# Fitting a nanobody to a YlxR domain protein

An arginine projects from a helix of the target, a YlxR domain-containing protein from Lachnospiraceae, and side chains from the framework and all three CDR loops of a nanobody (VHH) gather around it.

Target sequence: MAKKIPMRQCIGCGEMKSKKEMIRVLRTDEQGIILDATGRKNGRGAYICPDPECMRKARKSRGLDRAFKMPVPDEIYDSLTKEIEVFE

Starting nanobody: DVQLVESGGGLVQPGGSLRLSCAYSGSIEDISAMDWYRQAPGKERELVAGIFSDEGTGADSTNYADSVKGRFTISRDSAKNTVYLQMNSLKPEDTAVYYCNAMVAEEDYINSYWGQGTQVTVSS

Predicted starting complex, target first:
């Protein structure tokens, strides 16, 4: 049987999508919270659509705070949103 | 794996109250957050409320959609492995299927588990 593509929840819009369609978001000890476009960096990742609106939704819903069990400042959400805009 | 079962939905008049329950079981040690979502016909699923245990303080942290703040309260009873959504001052706009969701820390990602949903209908 063909292997099923893993599905992940977007922490912005809440929809289940293929991880190949999304950007990985990592909590790291040294660099804080970063985007991992390659998917190869060490750590436990949450996922988000490559759409800046989804990060704006995550800011309102505290998606990263819930995923990582910590308060995440609005400035971090804003910085990540700008990074996603550049990915386009 | 985590299993979720919602209950407590029903028909209620505007201004009324309901309490939804979400019983969770399985590999619950790795639950990062428990959330309530809702989806009305023809609309996108939206987060209603979330609860997680803050690693730094050890206290529960909660968040709410603007449309339900002051009316809905999410809470957790860890002894019963159950998350609640107390819904007060219900409005017709609150009519939706309500879903329980668990964010679970897996080996290298945050996974998501969903319940089957429970219908809430607010109608006069």

That arginine is target Arg66. Nearby, the binder's CDR2 meets target Lys69, while CDR3 runs along target Gly45 and reaches Arg8 and Gln9. Numbering is sequential along each chain and follows no antibody convention.

The structures, and every verdict on whether a swap strengthens, weakens or maintains binding, come from computation rather than measurement. Each design makes its swaps in the parent sequence, the best binder so far, and is compared with it.

## Design 1: D35L+N101D

Binder Asp35 in CDR1 forms a salt bridge with target Arg66, and Asn101 in CDR3 grazes target Gln9. What happens with leucine at 35 and aspartate at 101?

Result: The pair is expected to hurt badly and is dropped. No reliable complex emerges. Leucine cannot balance the arginine's charge, a plausible cause, though N101D may contribute.

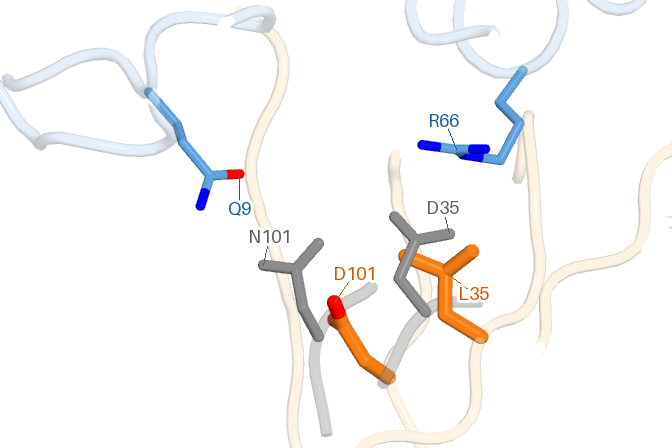
D35L+N101D beside target Gln9 and Arg66, with old side chains gray, new ones orange and target residues blue. Each close-up shows one of several predicted models, with close polar atoms joined by dashes; the description keeps to bonds found in a majority of the models.

## Design 2: A33V+Y109R

Binder Ala33 in CDR1 rests against target Arg66, and Tyr109 in CDR3 against target Arg8. How do valine and arginine compare?

Result: This design is computed to be strongly unfavorable, so the parent sequence stays. Its placement is uncertain. Valine might crowd Arg66, or the new arginine might be repelled by Arg8.

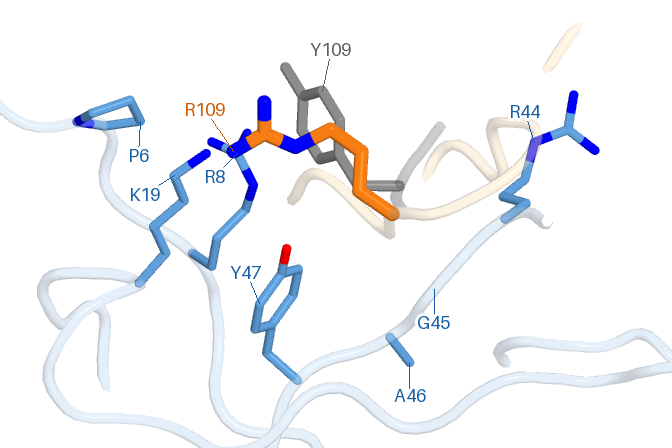
Y109R, laid onto the parent's pose, near target Arg8, Arg44 and Tyr47.

## Design 3: S53G+S112T

Binder Ser53 in CDR2 brushes target Lys69, while Ser112 in CDR3 hydrogen-bonds to target Gln9. What follows from shrinking the first and branching the second?

Result: The swaps are expected to hurt and are discarded. Gly53 still brushes Lys69, and Thr112 touches Gln9 without the hydrogen bond. Farther away, binder Glu44 loses its salt bridge to target Lys57, and binder Leu47 and Phe52 lose contact with target Arg66 and Met70, respectively. The whole binder may have shifted.

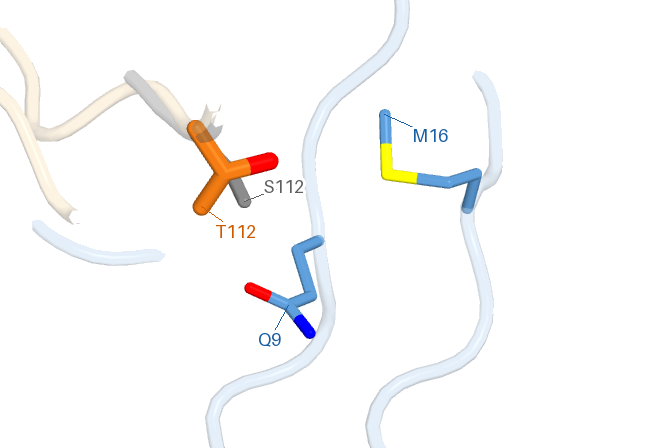
S112T with target Gln9 and Met16.

## Design 4: M103Y+Y109W+S112E

In CDR3, binder Met103 lies against target Arg66 and Ala67, Tyr109 against Arg8, and Ser112 against Gln9. What does enlarging all three do?

Result: A large unfavorable change is computed, and nothing is kept. The binder finds no dependable position. Crowding is possible, but no single swap can be blamed.

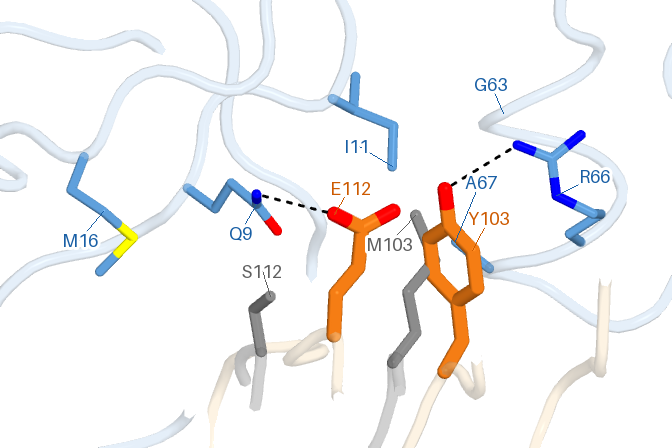
M103Y+S112E among target Gln9, Met16, Arg66 and Ala67.

## Design 5: M103N

Binder Met103 offers a flexible, nonpolar chain to target Arg66 and Ala67. How does a shorter, polar asparagine fare?

Result: This lone swap is expected to hurt severely and is rejected. The complex can no longer be modelled with confidence. Alanine's methyl group and the carbon stem of arginine probably call for a nonpolar neighbor.

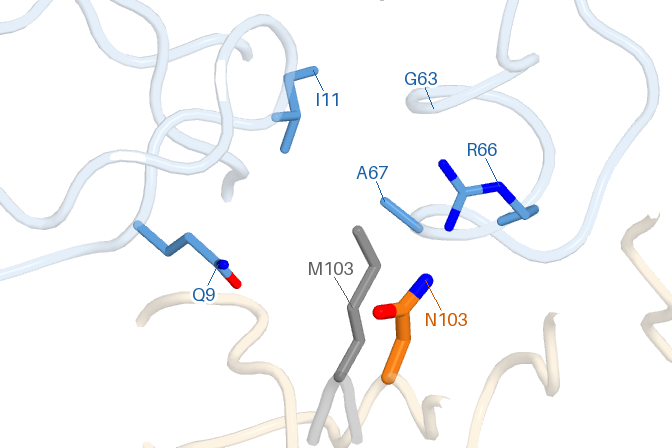
M103N near target Ile11, Arg66 and Ala67.

## Design 6: S32N+G56E

Binder Ser32 in CDR1 touches target Lys69, whereas Gly56 in CDR2 has no consistent partner. What do asparagine and glutamate bring?

Result: Together they are computed to be favorable, and both enter the parent sequence. Asn32 keeps the Lys69 contact and adds a hydrogen bond to the backbone of target Ala67, while Glu56 makes no lasting contact here. The amide's longer reach is an appealing explanation, although neither swap is tested alone.

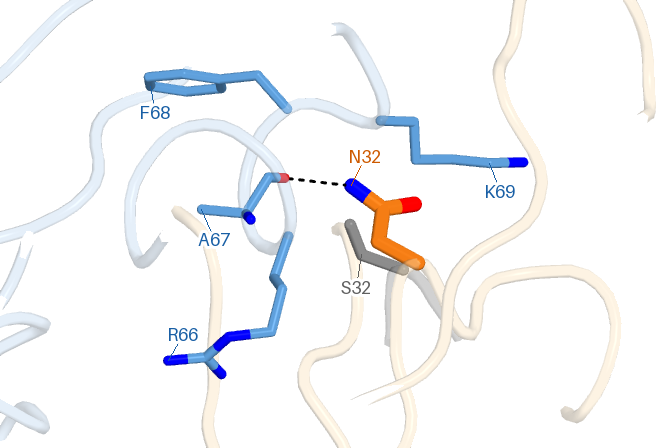
S32N beside target Ala67 and Lys69.

## Design 7: D54L

Binder Asp54 in CDR2 only skims target Lys69 and Pro71. What difference does a hydrophobic side chain make?

Result: Predicted binding is essentially unchanged, and the parent sequence stands. Leu54 settles against target Met70 and Pro71. The added packing may simply offset the loss of an acid near a lysine.

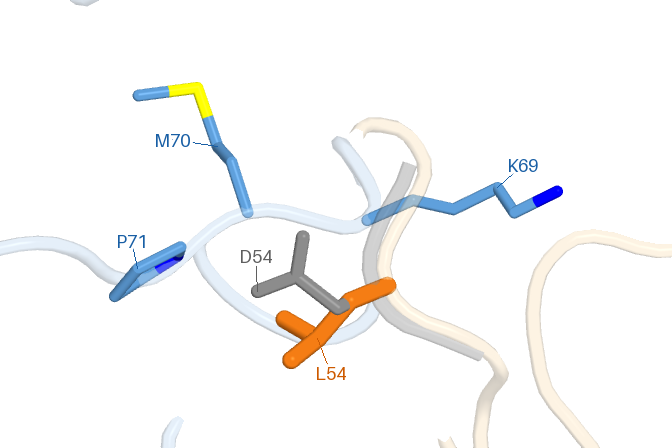
D54L with target Lys69, Met70 and Pro71.

## Design 8: N32Q+E107H+Y109W

Binder Asn32 bonds to the backbone of target Ala67 and touches Lys69. In CDR3, Glu107 grazes target Arg44 and Tyr109 meets Arg8. How do glutamine, histidine and tryptophan perform in their places?

Result: The combination is expected to hurt and is set aside. Gln32 and His107 reproduce the old contacts, Trp109 reaches both Arg8 and target Tyr47, and binder Tyr37 loses touch with target Gly14. These contacts do not clearly explain the decline, though removing an acid near Arg44 could matter.

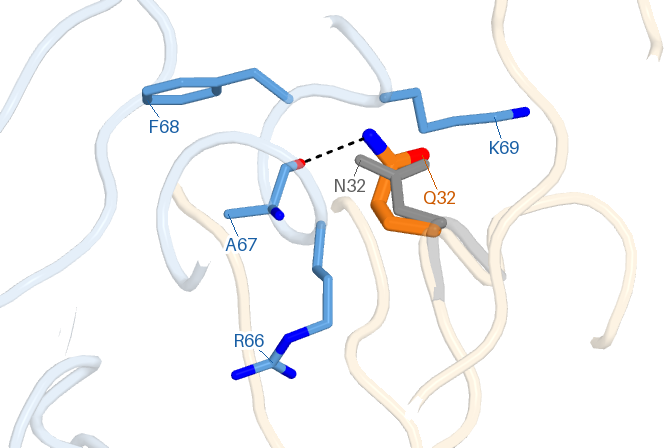
N32Q next to target Ala67 and Lys69.

## Design 9: E55Q+D108P+S112G

Binder Glu55 in CDR2 forms a salt bridge with target Arg27 and pairs backbones with Lys69. Asp108 in CDR3 pairs backbones with target Gly45, and Ser112 bonds to Gln9. What is the net effect of glutamine, proline and glycine?

Result: The design is computed to be about neutral and is not adopted. Both backbone pairings survive, but the Arg27 bridge goes and Gly112 has only glancing contacts. Binder Asn101 replaces Tyr37 as a hydrogen-bond partner of Gln9, Glu107 bridges to target Arg44, and Ile110 reaches target Phe68, while binder Leu47 and Ala105 lose some packing. Gains and losses may cancel.

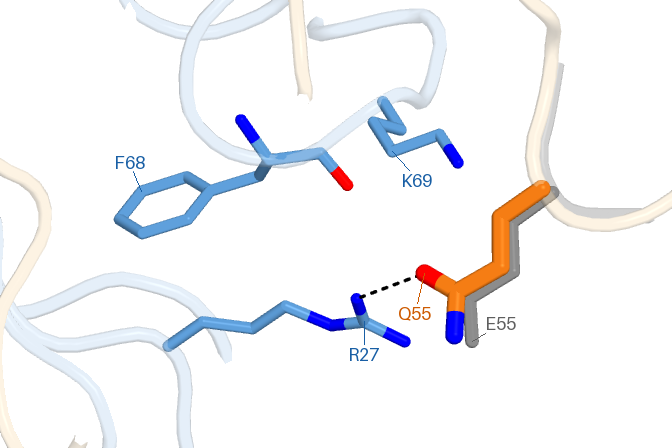
E55Q near target Arg27 and Lys69.

## Design 10: D35R+M103G

Binder Asp35 and Met103 both contact target Arg66, and Met103 also touches Ala67. What comes of reversing the charge at 35 and removing the side chain at 103?

Result: Doing both is expected to hurt greatly, so neither is retained. No convincing arrangement is found. Repulsion between the arginines or a gap beside Ala67 could each be responsible.

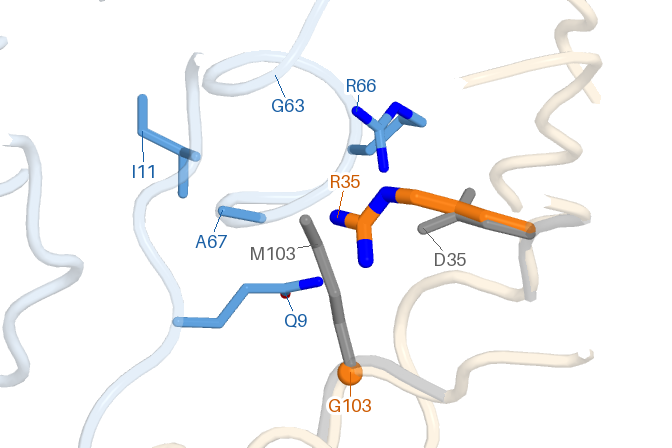
M103G+D35R, laid onto the parent's pose, near target Arg66 and Ala67.

## Design 11: A33S+D54S+M103L

Binder Ala33 touches target Arg66, Asp54 skims Lys69 and Pro71, and Met103 covers Arg66 and Ala67. How do two serines and a leucine compare?

Result: This trio is expected to help and becomes part of the parent sequence. Each new residue keeps its predecessor's partners, so the contacts do not explain the gain. Leucine may supply nonpolar surface with less flexibility than methionine, but the credit belongs to the set.

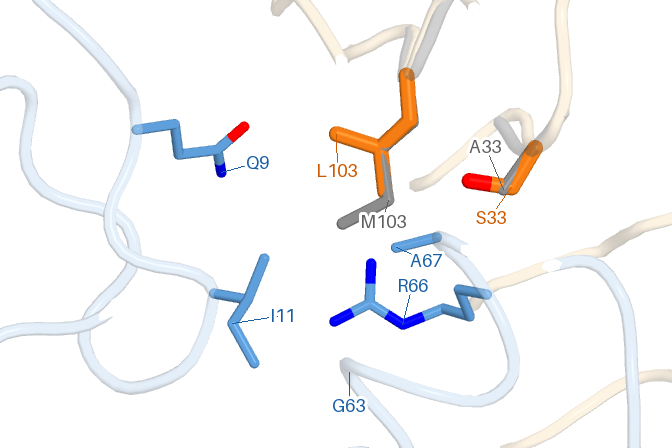
M103L+A33S beside target Arg66 and Ala67.

## Design 12: N101Y+Y109R

Binder Asn101 lies at the margin of target Gln9, and Tyr109 leans on Arg8. What happens with a ring at 101 and a positive charge at 109?

Result: The outcome is computed to be highly unfavorable, and the swaps are abandoned. The binding mode is unresolved. Y109R also appears in Design 2, which casts suspicion on placing arginine beside Arg8, though a bulky Tyr101 could be disruptive too.

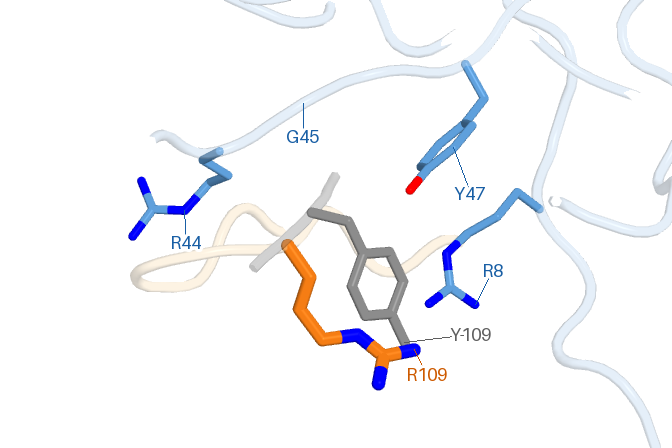
Y109R, laid onto the parent's pose, with target Arg8, Arg44 and Tyr47.

## Design 13: L103F

Binder Leu103 sits against target Arg66 and Ala67. What does a larger, aromatic side chain do here?

Result: Phenylalanine is expected to hurt substantially, and leucine stays. Phe103 keeps both contacts and adds target Ile11, so touching more residues is no guarantee of a better fit. Taken with M103N, this suggests a space suited to a medium-sized nonpolar chain, where a rigid ring fits awkwardly.

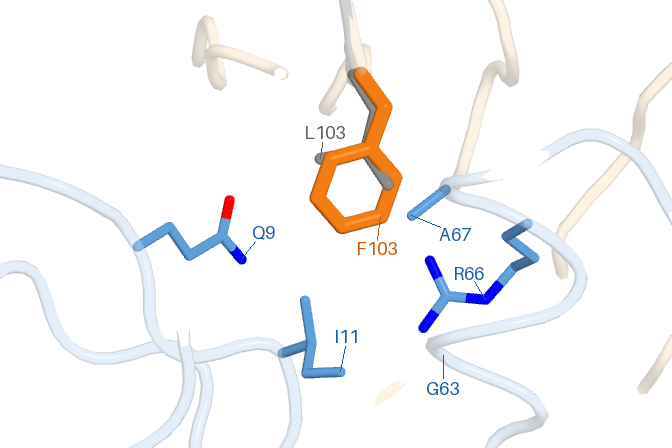
L103F among target Ile11, Arg66 and Ala67.

## Design 14: N32D+F52M+E106Q

Binder Asn32 bonds to the backbone of target Ala67, and Phe52 in CDR2 spans target Asp65, Arg66, Lys69 and Met70. The backbone of Glu106 in CDR3 bonds to target Arg44. How do aspartate, methionine and glutamine fare?

Result: They are computed to be very unfavorable together, leaving the parent sequence intact. No trustworthy structure results. Aspartate cannot donate a hydrogen bond as asparagine does, methionine lacks the broad ring, and glutamine removes a charge near Arg44. Any of these might matter.

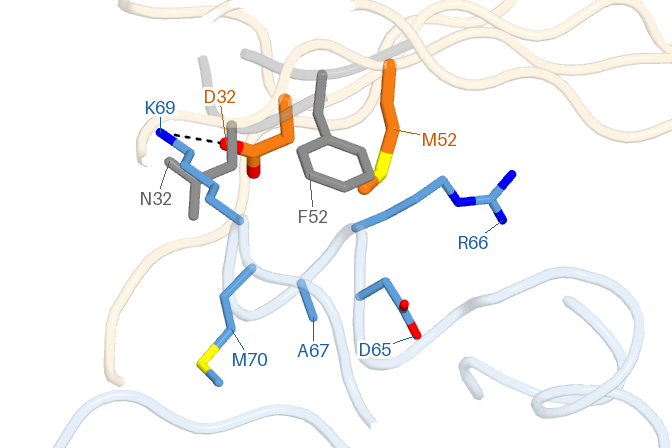
F52M+N32D with target Asp65, Arg66, Ala67, Lys69 and Met70.

## Design 15: F52Y+I110Q

Binder Phe52 covers the target patch around Arg66 and Met70. Ile110 in CDR3 nestles among target Arg44, Ala46 and Ala67 and pairs backbones with Gly45. What if both become more polar?

Result: The pair is expected to hurt heavily and is not kept. Tyr52 preserves the ring's contacts. Gln110 retains the Gly45 pairing and bonds to the Ala67 backbone, but leaves Arg44 and Ala46. Binder Leu103 loses Arg66, and the backbones of Glu106 and Asp108 lose their bonds to Arg44 and Gly45. Isoleucine may anchor CDR3, although F52Y cannot be cleared.

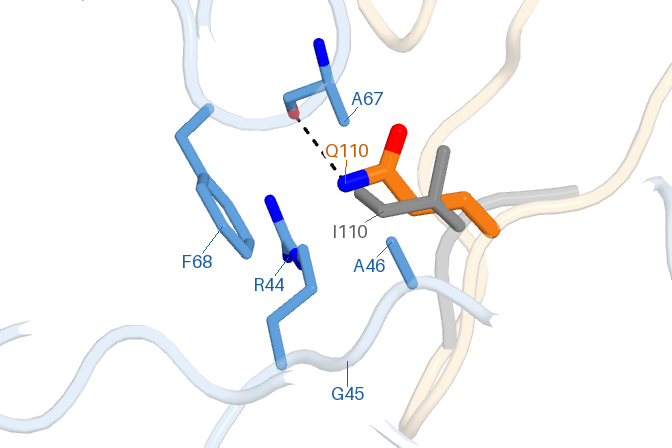
I110Q near target Arg44, Gly45, Ala46 and Ala67.

## Design 16: S112G

Binder Ser112 touches target Gln9 and hydrogen-bonds to it. What does removing this side chain do on its own?

Result: The swap is computed to be favorable and joins the parent sequence. Gly112 merely brushes Gln9 and target Met16, but binder Asn111 now bonds to the backbone of target Met7 and lies against Arg8. Binder Ile110 trades target Ala46 for Phe68, and Tyr37 gives up its Gln9 bond. Glycine's small size and flexibility probably let CDR3 reseat, which may also explain why bulkier threonine offers no such gain in Design 3.

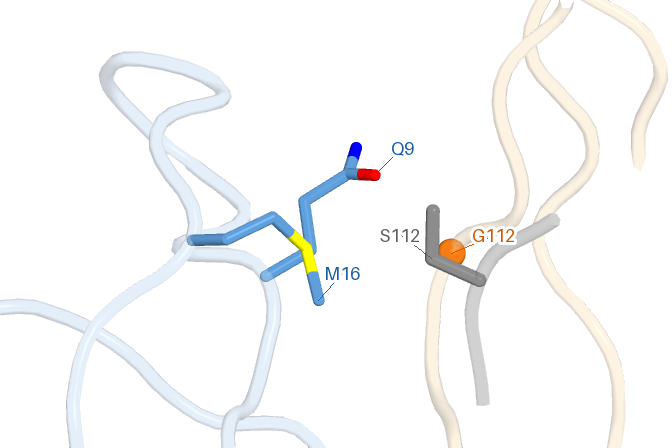
S112G beside target Gln9 and Met16.

## Design 17: N32Y+S33Y+Y109E

Binder Asn32 contacts target Ala67 and Lys69, Ser33 touches Arg66, and Tyr109 meets Arg8. What follows from two tyrosines in CDR1 and an acid in CDR3?

Result: These swaps are expected to hurt a great deal and are discarded. The binder cannot be placed reliably. Glutamate could in principle pair with Arg8, but crowding in CDR1 or loss of the ring at 109 may outweigh that.

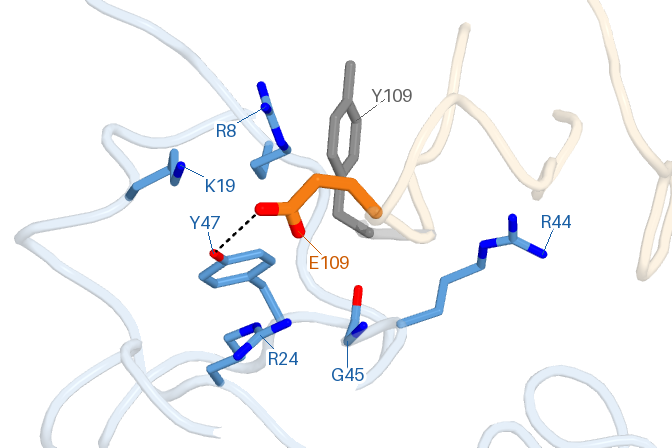
Y109E with target Arg8, Lys19, Arg24 and Arg44.

## Design 18: S33Y+F52L+G112A

Binder Ser33 and Phe52 both adjoin target Arg66, and Gly112 brushes Gln9 and Met16. How do tyrosine, leucine and alanine compare?

Result: A sharply unfavorable change is computed, and the parent sequence holds. The complex is again poorly defined. S33Y recurs from Design 17, hinting that space at 33 is tight, but the lost ring at 52 and the added methyl at 112 are also suspects.

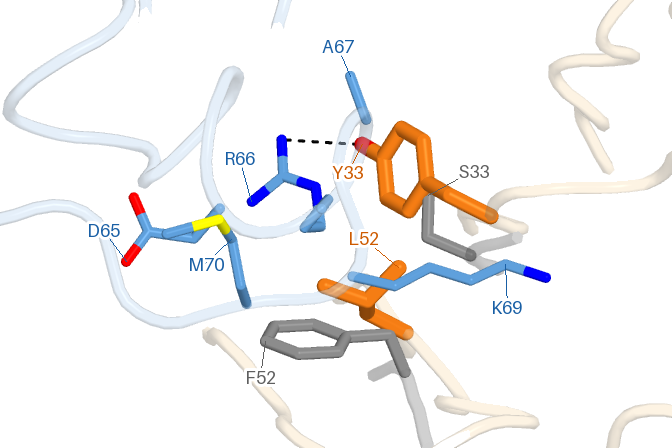
F52L+S33Y near target Asp65, Arg66, Lys69 and Met70.

## The final design

Design 16 is the best overall, carrying S32N+A33S+D54S+G56E+M103L+S112G. It is computed to be far more favorable than the starting nanobody, and its interface is predicted with confidence.

Final sequence: DVQLVESGGGLVQPGGSLRLSCAYSGSIEDINSMDWYRQAPGKERELVAGIFSSEETGADSTNYADSVKGRFTISRDSAKNTVYLQMNSLKPEDTAVYYCNALVAEEDYINGYWGQGTQVTVSS

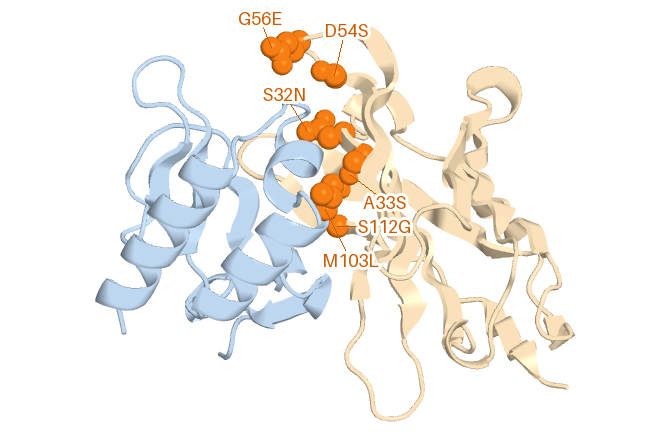
The whole final complex, with the target pale blue, the binder pale orange and side chains that differ from the start as orange spheres.

## What this target wants

Around target Arg66, the predictions favor an acid at binder position 35, a small residue at 33, phenylalanine at 52 and a medium-sized nonpolar chain such as leucine at 103. Asparagine at 32 adds a bond to the target Ala67 backbone. The evidence is firmest at 103, where polar asparagine and aromatic phenylalanine are each strongly unfavorable alone. The other preferences rest on combined swaps.

Along CDR3, they favor tyrosine at 109 against target Arg8, isoleucine at 110 pairing backbones with Gly45 and reaching Phe68, and glycine at 112, which helps by itself. In the final model, binder Asn101, Asn111 and Trp114 all hydrogen-bond to target Gln9. Binder Glu44 and Glu55 keep salt bridges to target Lys57 and Arg27, and Glu56 now touches Pro71. Position 54 appears tolerant.

The predictions argue against positive charge facing the target's arginines, bulk at 33 or 112, and polar replacements at 103 or 110. An extra contact is worth pursuing only if the rest of the interface still fits.